# Designing an antibody against the lysozyme inhibitor MliC

The target is MliC, the membrane-bound lysozyme inhibitor of c-type lysozyme from Enterobacterales.

Target sequence: MKKMLLAVLALGLTGCVNPYNYREDQKPEALFSTSRDASDVQQCILAAWQNTPLMSAILQQKTGMYYSVLASGDNVDVYSDNGRTLIKFYSLRGSLDITNGKEKRISGIKSCL

Starting antibody Fv, with each chain numbered sequentially: VH: EVQLQQSGAELVKPGASVKLSCKASGYNLYIILAYWVKQRPGQGPEWIGEIDYEYGVTKFNEKFKSKATLTVDKSSSTAYIQLSSLTSEDSAVYYCSSYILPTNSPHGREYWGQGTTLTVSS VL: DVVMTQTPKFLLVSAGDRVTITCKASQSVRNKVAWYQQKPGQSPKLLIYYASKRATGVPDRFTGSGYGTDFTFTISAVQAEDLAVYFCQQSYSDTLTFGGGTKLEIK

Modelled complex:
């Protein structure tokens, strides 16, 4: 019972991209840099994505060094590295992206650089 | 080994334009941005501006906004600065700098080119 | 633009001496100050960022401190290879600005 339950749990966790593992399991869709503080950039992106939410809840999260904004598979990490603020954008949206969701997310990020 | 290689020294006449280049070499790298610095002998560096490689978004020191044009060619990993309406005040060493990180790392480092000497002389 | 006033402009010291260089910003730049070393004929090299953090590979003798408008850079025991010009730089404002530099010579 305990070993079989543990195995099922492990399999279920390793197969999905989620708000806690996307940076390890995906390649960034886009990268940016700015001299602005990471926390200020996160707040700016949060507001920008809330103005164009694309039918998603727009959430913020802090995980270790990462100031993140999450939008149902459109996730951005903002963090400090050697005196620069780096921004990594990840998206589950495919190449077909009929609503241009990736470009709209990126437009929001670009407005905060 | 990651390197930034800048184009060679330029000797130009007043009123001309010049385009200087800065090429990043290496594989499996993200080149985030390029920025340019002007340095005259015995003076501190002056930041001209920066450009991101992905979308060409620029920021400028207002002093240089009408003097300099920044571009990138993403496919060749090369950044460019074009300086227009040259005067003797534009004679300087021009450095490029880029923040570059491996594709599988959150950590990068700042790289500098060797500098390009521009001489504006009649 | 934020003006970075760097002092002194020139230092002549002996090997082993403690060196202190200061920068004053014309307005608060929080901790967004970097210190660069430029050896003769070379491009600048980042030593310190965020006022006090050493960049990768920078020896422990290089330190920085400060917040707001007043910043200090120190070399605890100067070595012959430290002959260079040192610059402070702020990155808080939209326009990055450098100090005028401090030329360090070793007698």

Every structure and outcome here comes from a structural model, so these are likely effects that no experiment has verified.

## CDR-H3 near the target's Arg84

Our first trial changes H:glutamate 110 to histidine; H: and L: mark the antibody's heavy and light chains, and unprefixed residues are the target's. The glutamate only grazes Arg84.

The mutant is predicted to bind more weakly than our baseline, the starting design. The histidine rests against Asn82 and Arg84 and hydrogen-bonds to the Asn82 backbone, while H:Glu50 gains a salt bridge to Arg84 and H:Tyr99 reaches Ser33. But H:Tyr30 loses its packing on Pro28, H:Tyr99 on Asn82, and H:Pro106 on Met65. Those losses may outweigh the gains.

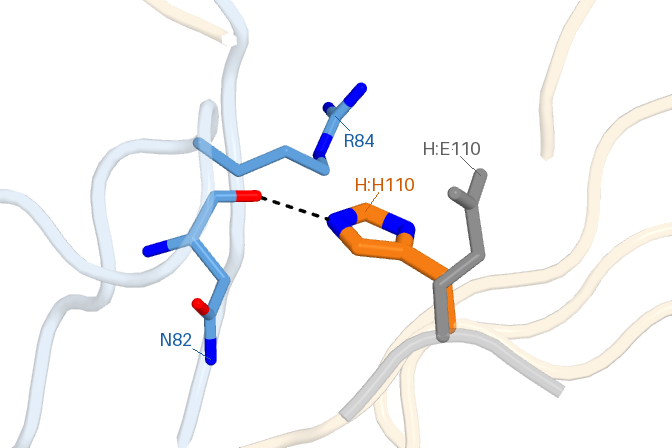
H:glutamate 110 to histidine beside Asn82 and Arg84, with the old side chain in gray, the new one in orange and target residues in blue. The close-ups each come from a single predicted structure, whose polar contacts are dashed; the text goes by what most predictions agree on, which may be fewer bonds.

Now take the same lightly engaged residue and change H:glutamate 110 to threonine. This design ranks lower. Threonine makes no lasting contact, and the packing of H:Tyr30 on Pro28 and H:Tyr99 on Asn82 again disappears. Both replacements remove a negative charge near an arginine, so the glutamate may help electrostatically or by shaping its loop. We keep it.

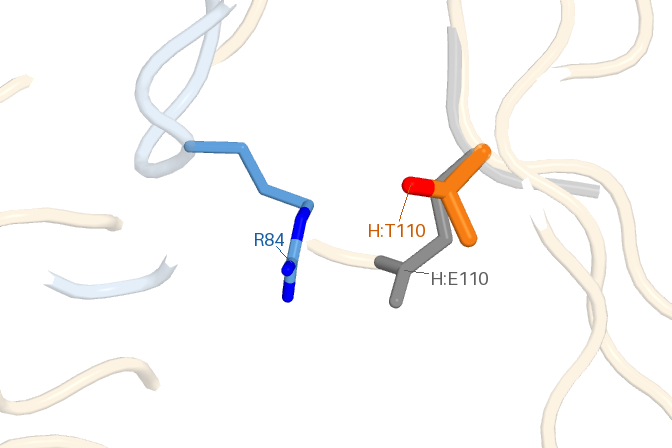
H:glutamate 110 to threonine, shown with Arg84.

Next comes H:tyrosine 99 to glycine. The tyrosine hydrogen-bonds to Asp81 and Asn82 and lies against both, as well as Arg84 and Leu86.

Predicted binding is greatly reduced, and the model cannot place the antibody with confidence. Glycine has no side chain and makes the backbone more flexible, so it may leave a gap or loosen the base of CDR-H3.

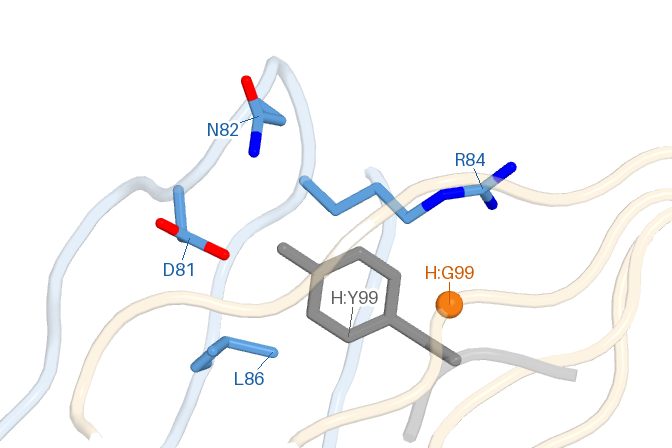
H:tyrosine 99 to glycine, shown with Asp81, Asn82, Arg84 and Leu86.

## CDR-L3 and the middle of CDR-H3

In the light chain, we try L:serine 91 to isoleucine. This CDR-L3 serine just brushes Ser35, in a target loop. Predicted binding is essentially unchanged. The isoleucine reaches Gly83, so there seems to be room for it, but that small nonpolar contact brings no evident benefit. The serine stays.

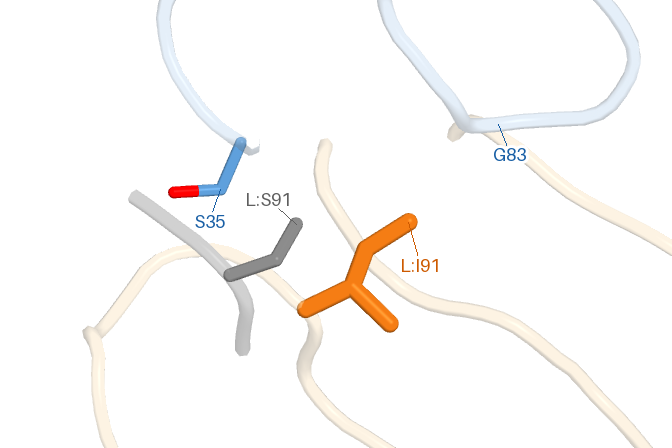
L:serine 91 to isoleucine, shown with Ser35 and Gly83.

What about H:proline 106 to tyrosine? The proline sits against Met65 and Tyr79, and its backbone hydrogen-bonds to Tyr79.

This variant is predicted to bind worse, with no reliable pose from which to read contacts. Perhaps the large, rigid aromatic ring is hard to accommodate here. Our baseline is still the starting design.

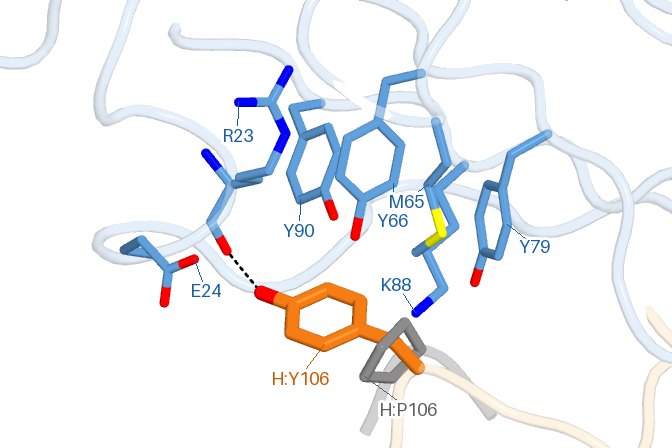
H:proline 106 to tyrosine, with surrounding target residues including Met65, Tyr66, Tyr79 and Lys88.

## CDR-H1 and CDR-H2

In CDR-H1, the mutation is H:leucine 29 to isoleucine. The leucine has no persistent contact with MliC.

Predicted binding improves, and this becomes the baseline. The isoleucine makes no persistent contact either, so contacts do not explain the gain. Its branching close to the backbone might help position H:Tyr30 and H:Ile32, which do touch the target.

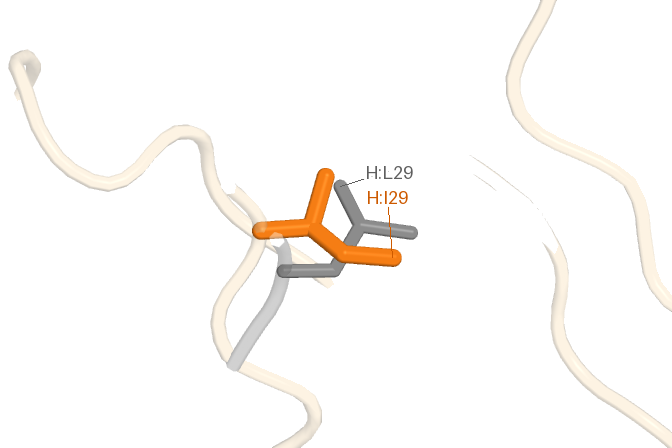
H:leucine 29 to isoleucine, with no target residue near enough to draw.

Moving to CDR-H2, we change H:glutamate 54 to aspartate. The glutamate holds no stable contact with the target.

The new design is predicted to bind more tightly, and we carry it forward. Aspartate hydrogen-bonds to the backbone of Leu31, in a target strand, while H:Asp52 gains packing on Phe32 and H:Val57 on Lys110. The charge is the same, so geometry is the likely explanation: a side chain one carbon shorter may meet the backbone more readily and let the loop settle.

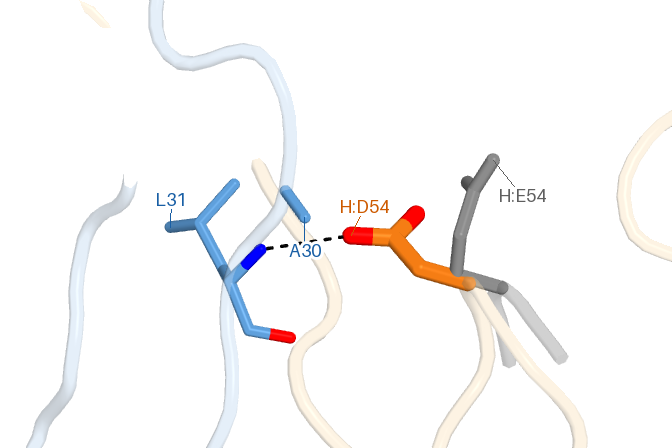
H:glutamate 54 to aspartate, shown with Ala30 and Leu31.

Two residues away, we try H:aspartate 52 to glutamine. In the current baseline, the aspartate lies against Phe32.

This design ranks far higher and becomes the baseline. Glutamine keeps the Phe32 contact, reaches Leu113 and hydrogen-bonds to the backbone of Ser33. H:Val57 also picks up Leu113, although H:Tyr55 loses its contact with Ala30. Why might this help? Burying a charge beside phenylalanine and leucine is costly. A longer, neutral amide probably eases that cost while still offering the strand a polar partner.

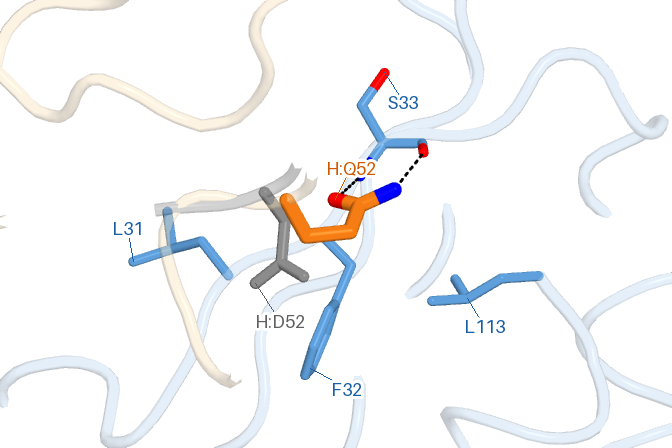
H:aspartate 52 to glutamine, shown with Leu31, Phe32, Ser33 and Leu113.

## CDR-H3 and the light-chain contacts

Back in CDR-H3, we change H:tyrosine 99 to glutamine. At this stage the tyrosine hydrogen-bonds to Asp81, including its backbone, and packs against Asp81, Arg84 and Leu86.

The design ranks about level with the baseline, which we retain. Glutamine touches only Arg84, so the tyrosine's hydrogen bonds appear dispensable here. Set beside the glycine result, this suggests that having a side chain matters more than having a ring. Bear in mind, though, that glycine was tested before the three accepted mutations.

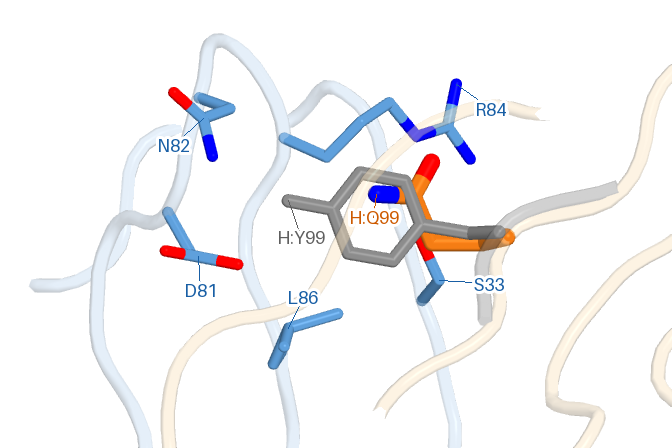
H:tyrosine 99 to glutamine, shown with Ser33, Asp81, Asn82, Arg84 and Leu86.

Now consider L:serine 91 to asparagine. In this baseline, the serine's backbone hydrogen-bonds to Ser35. Predicted binding stays much the same. Asparagine preserves the bond and adds some packing on Ser35. A backbone interaction needs no particular side chain, which may be why the swap matters so little.

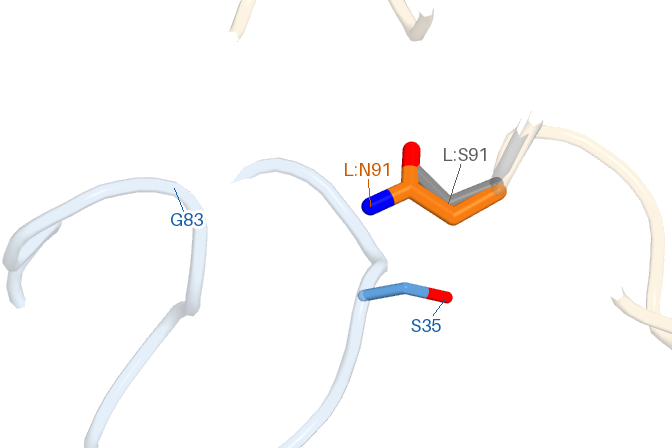
L:serine 91 to asparagine, shown with Ser35 and Gly83.

The next trial is L:tyrosine 49 to serine. This framework tyrosine covers Asn82 and Gly83, in the turn between two target strands.

The mutant is predicted to bind about as well as the baseline. The small serine scarcely reaches either residue, so the ring's contact with the turn probably contributes little.

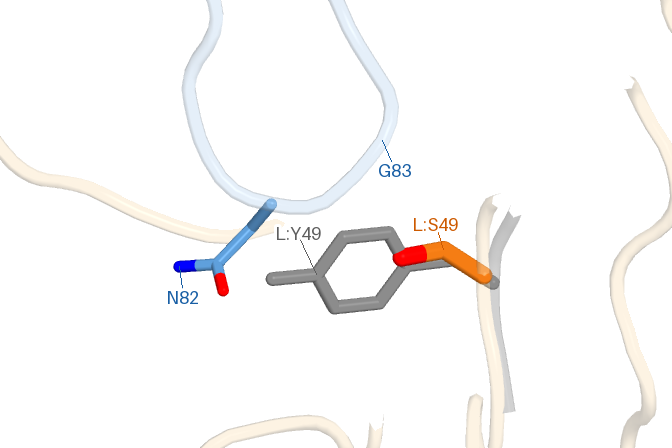
L:tyrosine 49 to serine, shown with Asn82 and Gly83.

Returning to the residue that meets Met65 and Tyr79, we try H:proline 106 to arginine. There is no appreciable change in predicted binding.

Arginine keeps both packing contacts and the backbone hydrogen bond to Tyr79, though H:His107 no longer packs against Asp81. Size alone therefore seems a poor explanation for the tyrosine result. Arginine may bend out of the way where a ring cannot, or the newer baseline may be more forgiving.

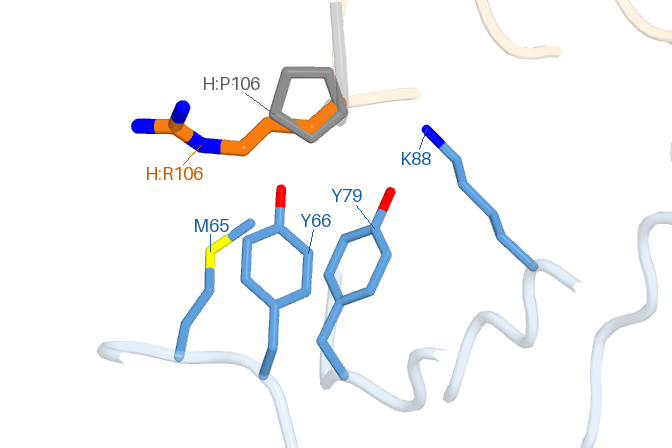
H:proline 106 to arginine, shown with Met65, Tyr66, Tyr79 and Lys88.

Over the Asn82 and Gly83 contact again, we change L:tyrosine 49 to proline. Its rank is about the same as the baseline's.

Proline touches only Asn82, and neighbouring L:Tyr50 gains contact with Asn82 while giving up its hydrogen bond to Ser80. Together with the serine result, this suggests that this edge of the interface can rearrange at little cost.

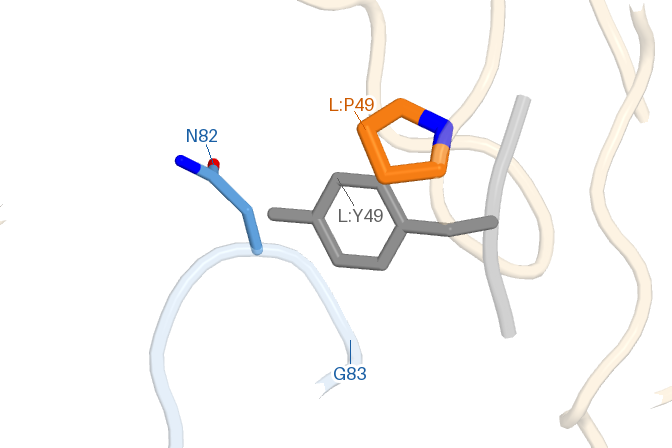
L:tyrosine 49 to proline, shown with Asn82 and Gly83.

Next is H:proline 106 to threonine, again replacing the ring that rests on Met65 and Tyr79. Predicted binding holds steady.

Threonine retains those contacts and the backbone bond to Tyr79. Elsewhere, H:His107 loses packing on Met65 and Asp81, and H:Tyr30 on Pro28, with no clear penalty. Proline's rigidity appears unnecessary in this baseline, but replacing it offers no advantage, so it stays.

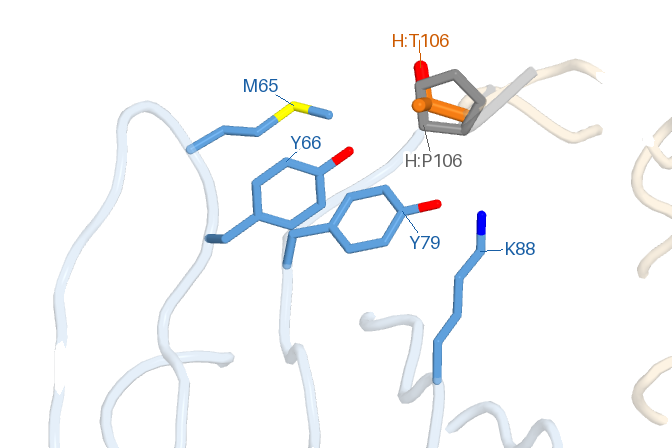
H:proline 106 to threonine, shown with Met65, Tyr66, Tyr79 and Lys88.

In CDR-L2, we change L:tyrosine 50 to phenylalanine. The tyrosine hydrogen-bonds to Ser80 and lies against Gly83.

Predicted binding is effectively unchanged. Phenylalanine keeps the Gly83 contact but lacks the hydroxyl for Ser80, and H:His107 loses packing on Asp81. The Ser80 bond may be worth little because water can satisfy the same polar groups.

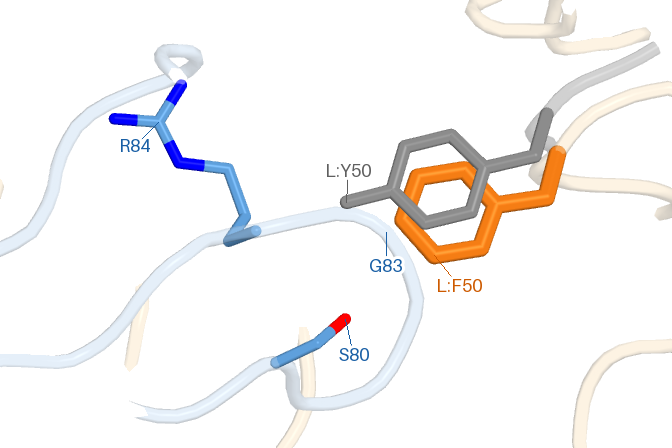
L:tyrosine 50 to phenylalanine, shown with Ser80, Gly83 and Arg84.

## The interface as a whole

The best design carries three mutations: H:leucine 29 to isoleucine, H:glutamate 54 to aspartate and H:aspartate 52 to glutamine. It is predicted to bind far better than the starting antibody, and its interface is modelled with confidence.

Final sequence: VH: EVQLQQSGAELVKPGASVKLSCKASGYNIYIILAYWVKQRPGQGPEWIGEIQYDYGVTKFNEKFKSKATLTVDKSSSTAYIQLSSLTSEDSAVYYCSSYILPTNSPHGREYWGQGTTLTVSS VL: DVVMTQTPKFLLVSAGDRVTITCKASQSVRNKVAWYQQKPGQSPKLLIYYASKRATGVPDRFTGSGYGTDFTFTISAVQAEDLAVYFCQQSYSDTLTFGGGTKLEIK

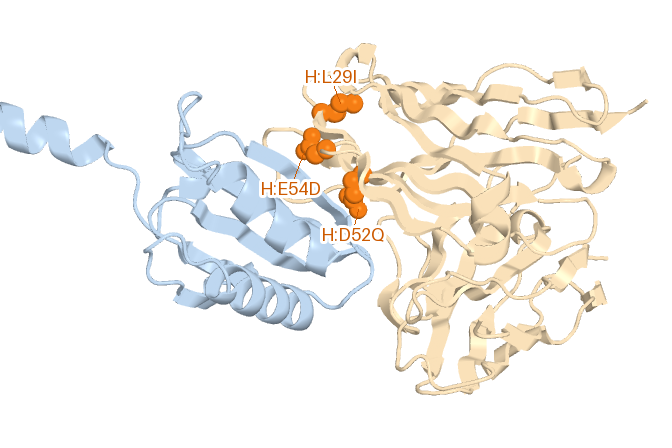
The final complex, with the target in pale blue, the antibody in pale orange and side chains that differ from the start as orange spheres.

So what does MliC want? The predictions favor a close fit along its Ala30 to Ser33 strand. That means a neutral amide at H:52, reaching Phe32, Leu113 and the Ser33 backbone, and a short carboxylate at H:54 for the Leu31 backbone. Isoleucine is preferred to leucine at H:29, probably for indirect reasons.

Around these positions, H:Tyr30, H:Ile32, H:Leu33, H:Tyr55 and H:Val57 supply aromatic and aliphatic packing. H:His107 and H:Gly108 hydrogen-bond to the Asp81 region, and the positive L:Arg30 and L:Lys32 pair with Asp37. None of these was mutated, so their importance is inferred from the model's contacts alone.

In CDR-H3, the predictions favor glutamate at H:110, tyrosine or glutamine at H:99, and proline, arginine or threonine at H:106, whose backbone bonds to Tyr79. They argue against glycine at H:99, tyrosine at H:106, and histidine or threonine at H:110, all tested on the starting design. L:49, L:50 and L:91 tolerate the substitutions tried but gain nothing from them, so an added contact is not in itself a reason to expect tighter binding.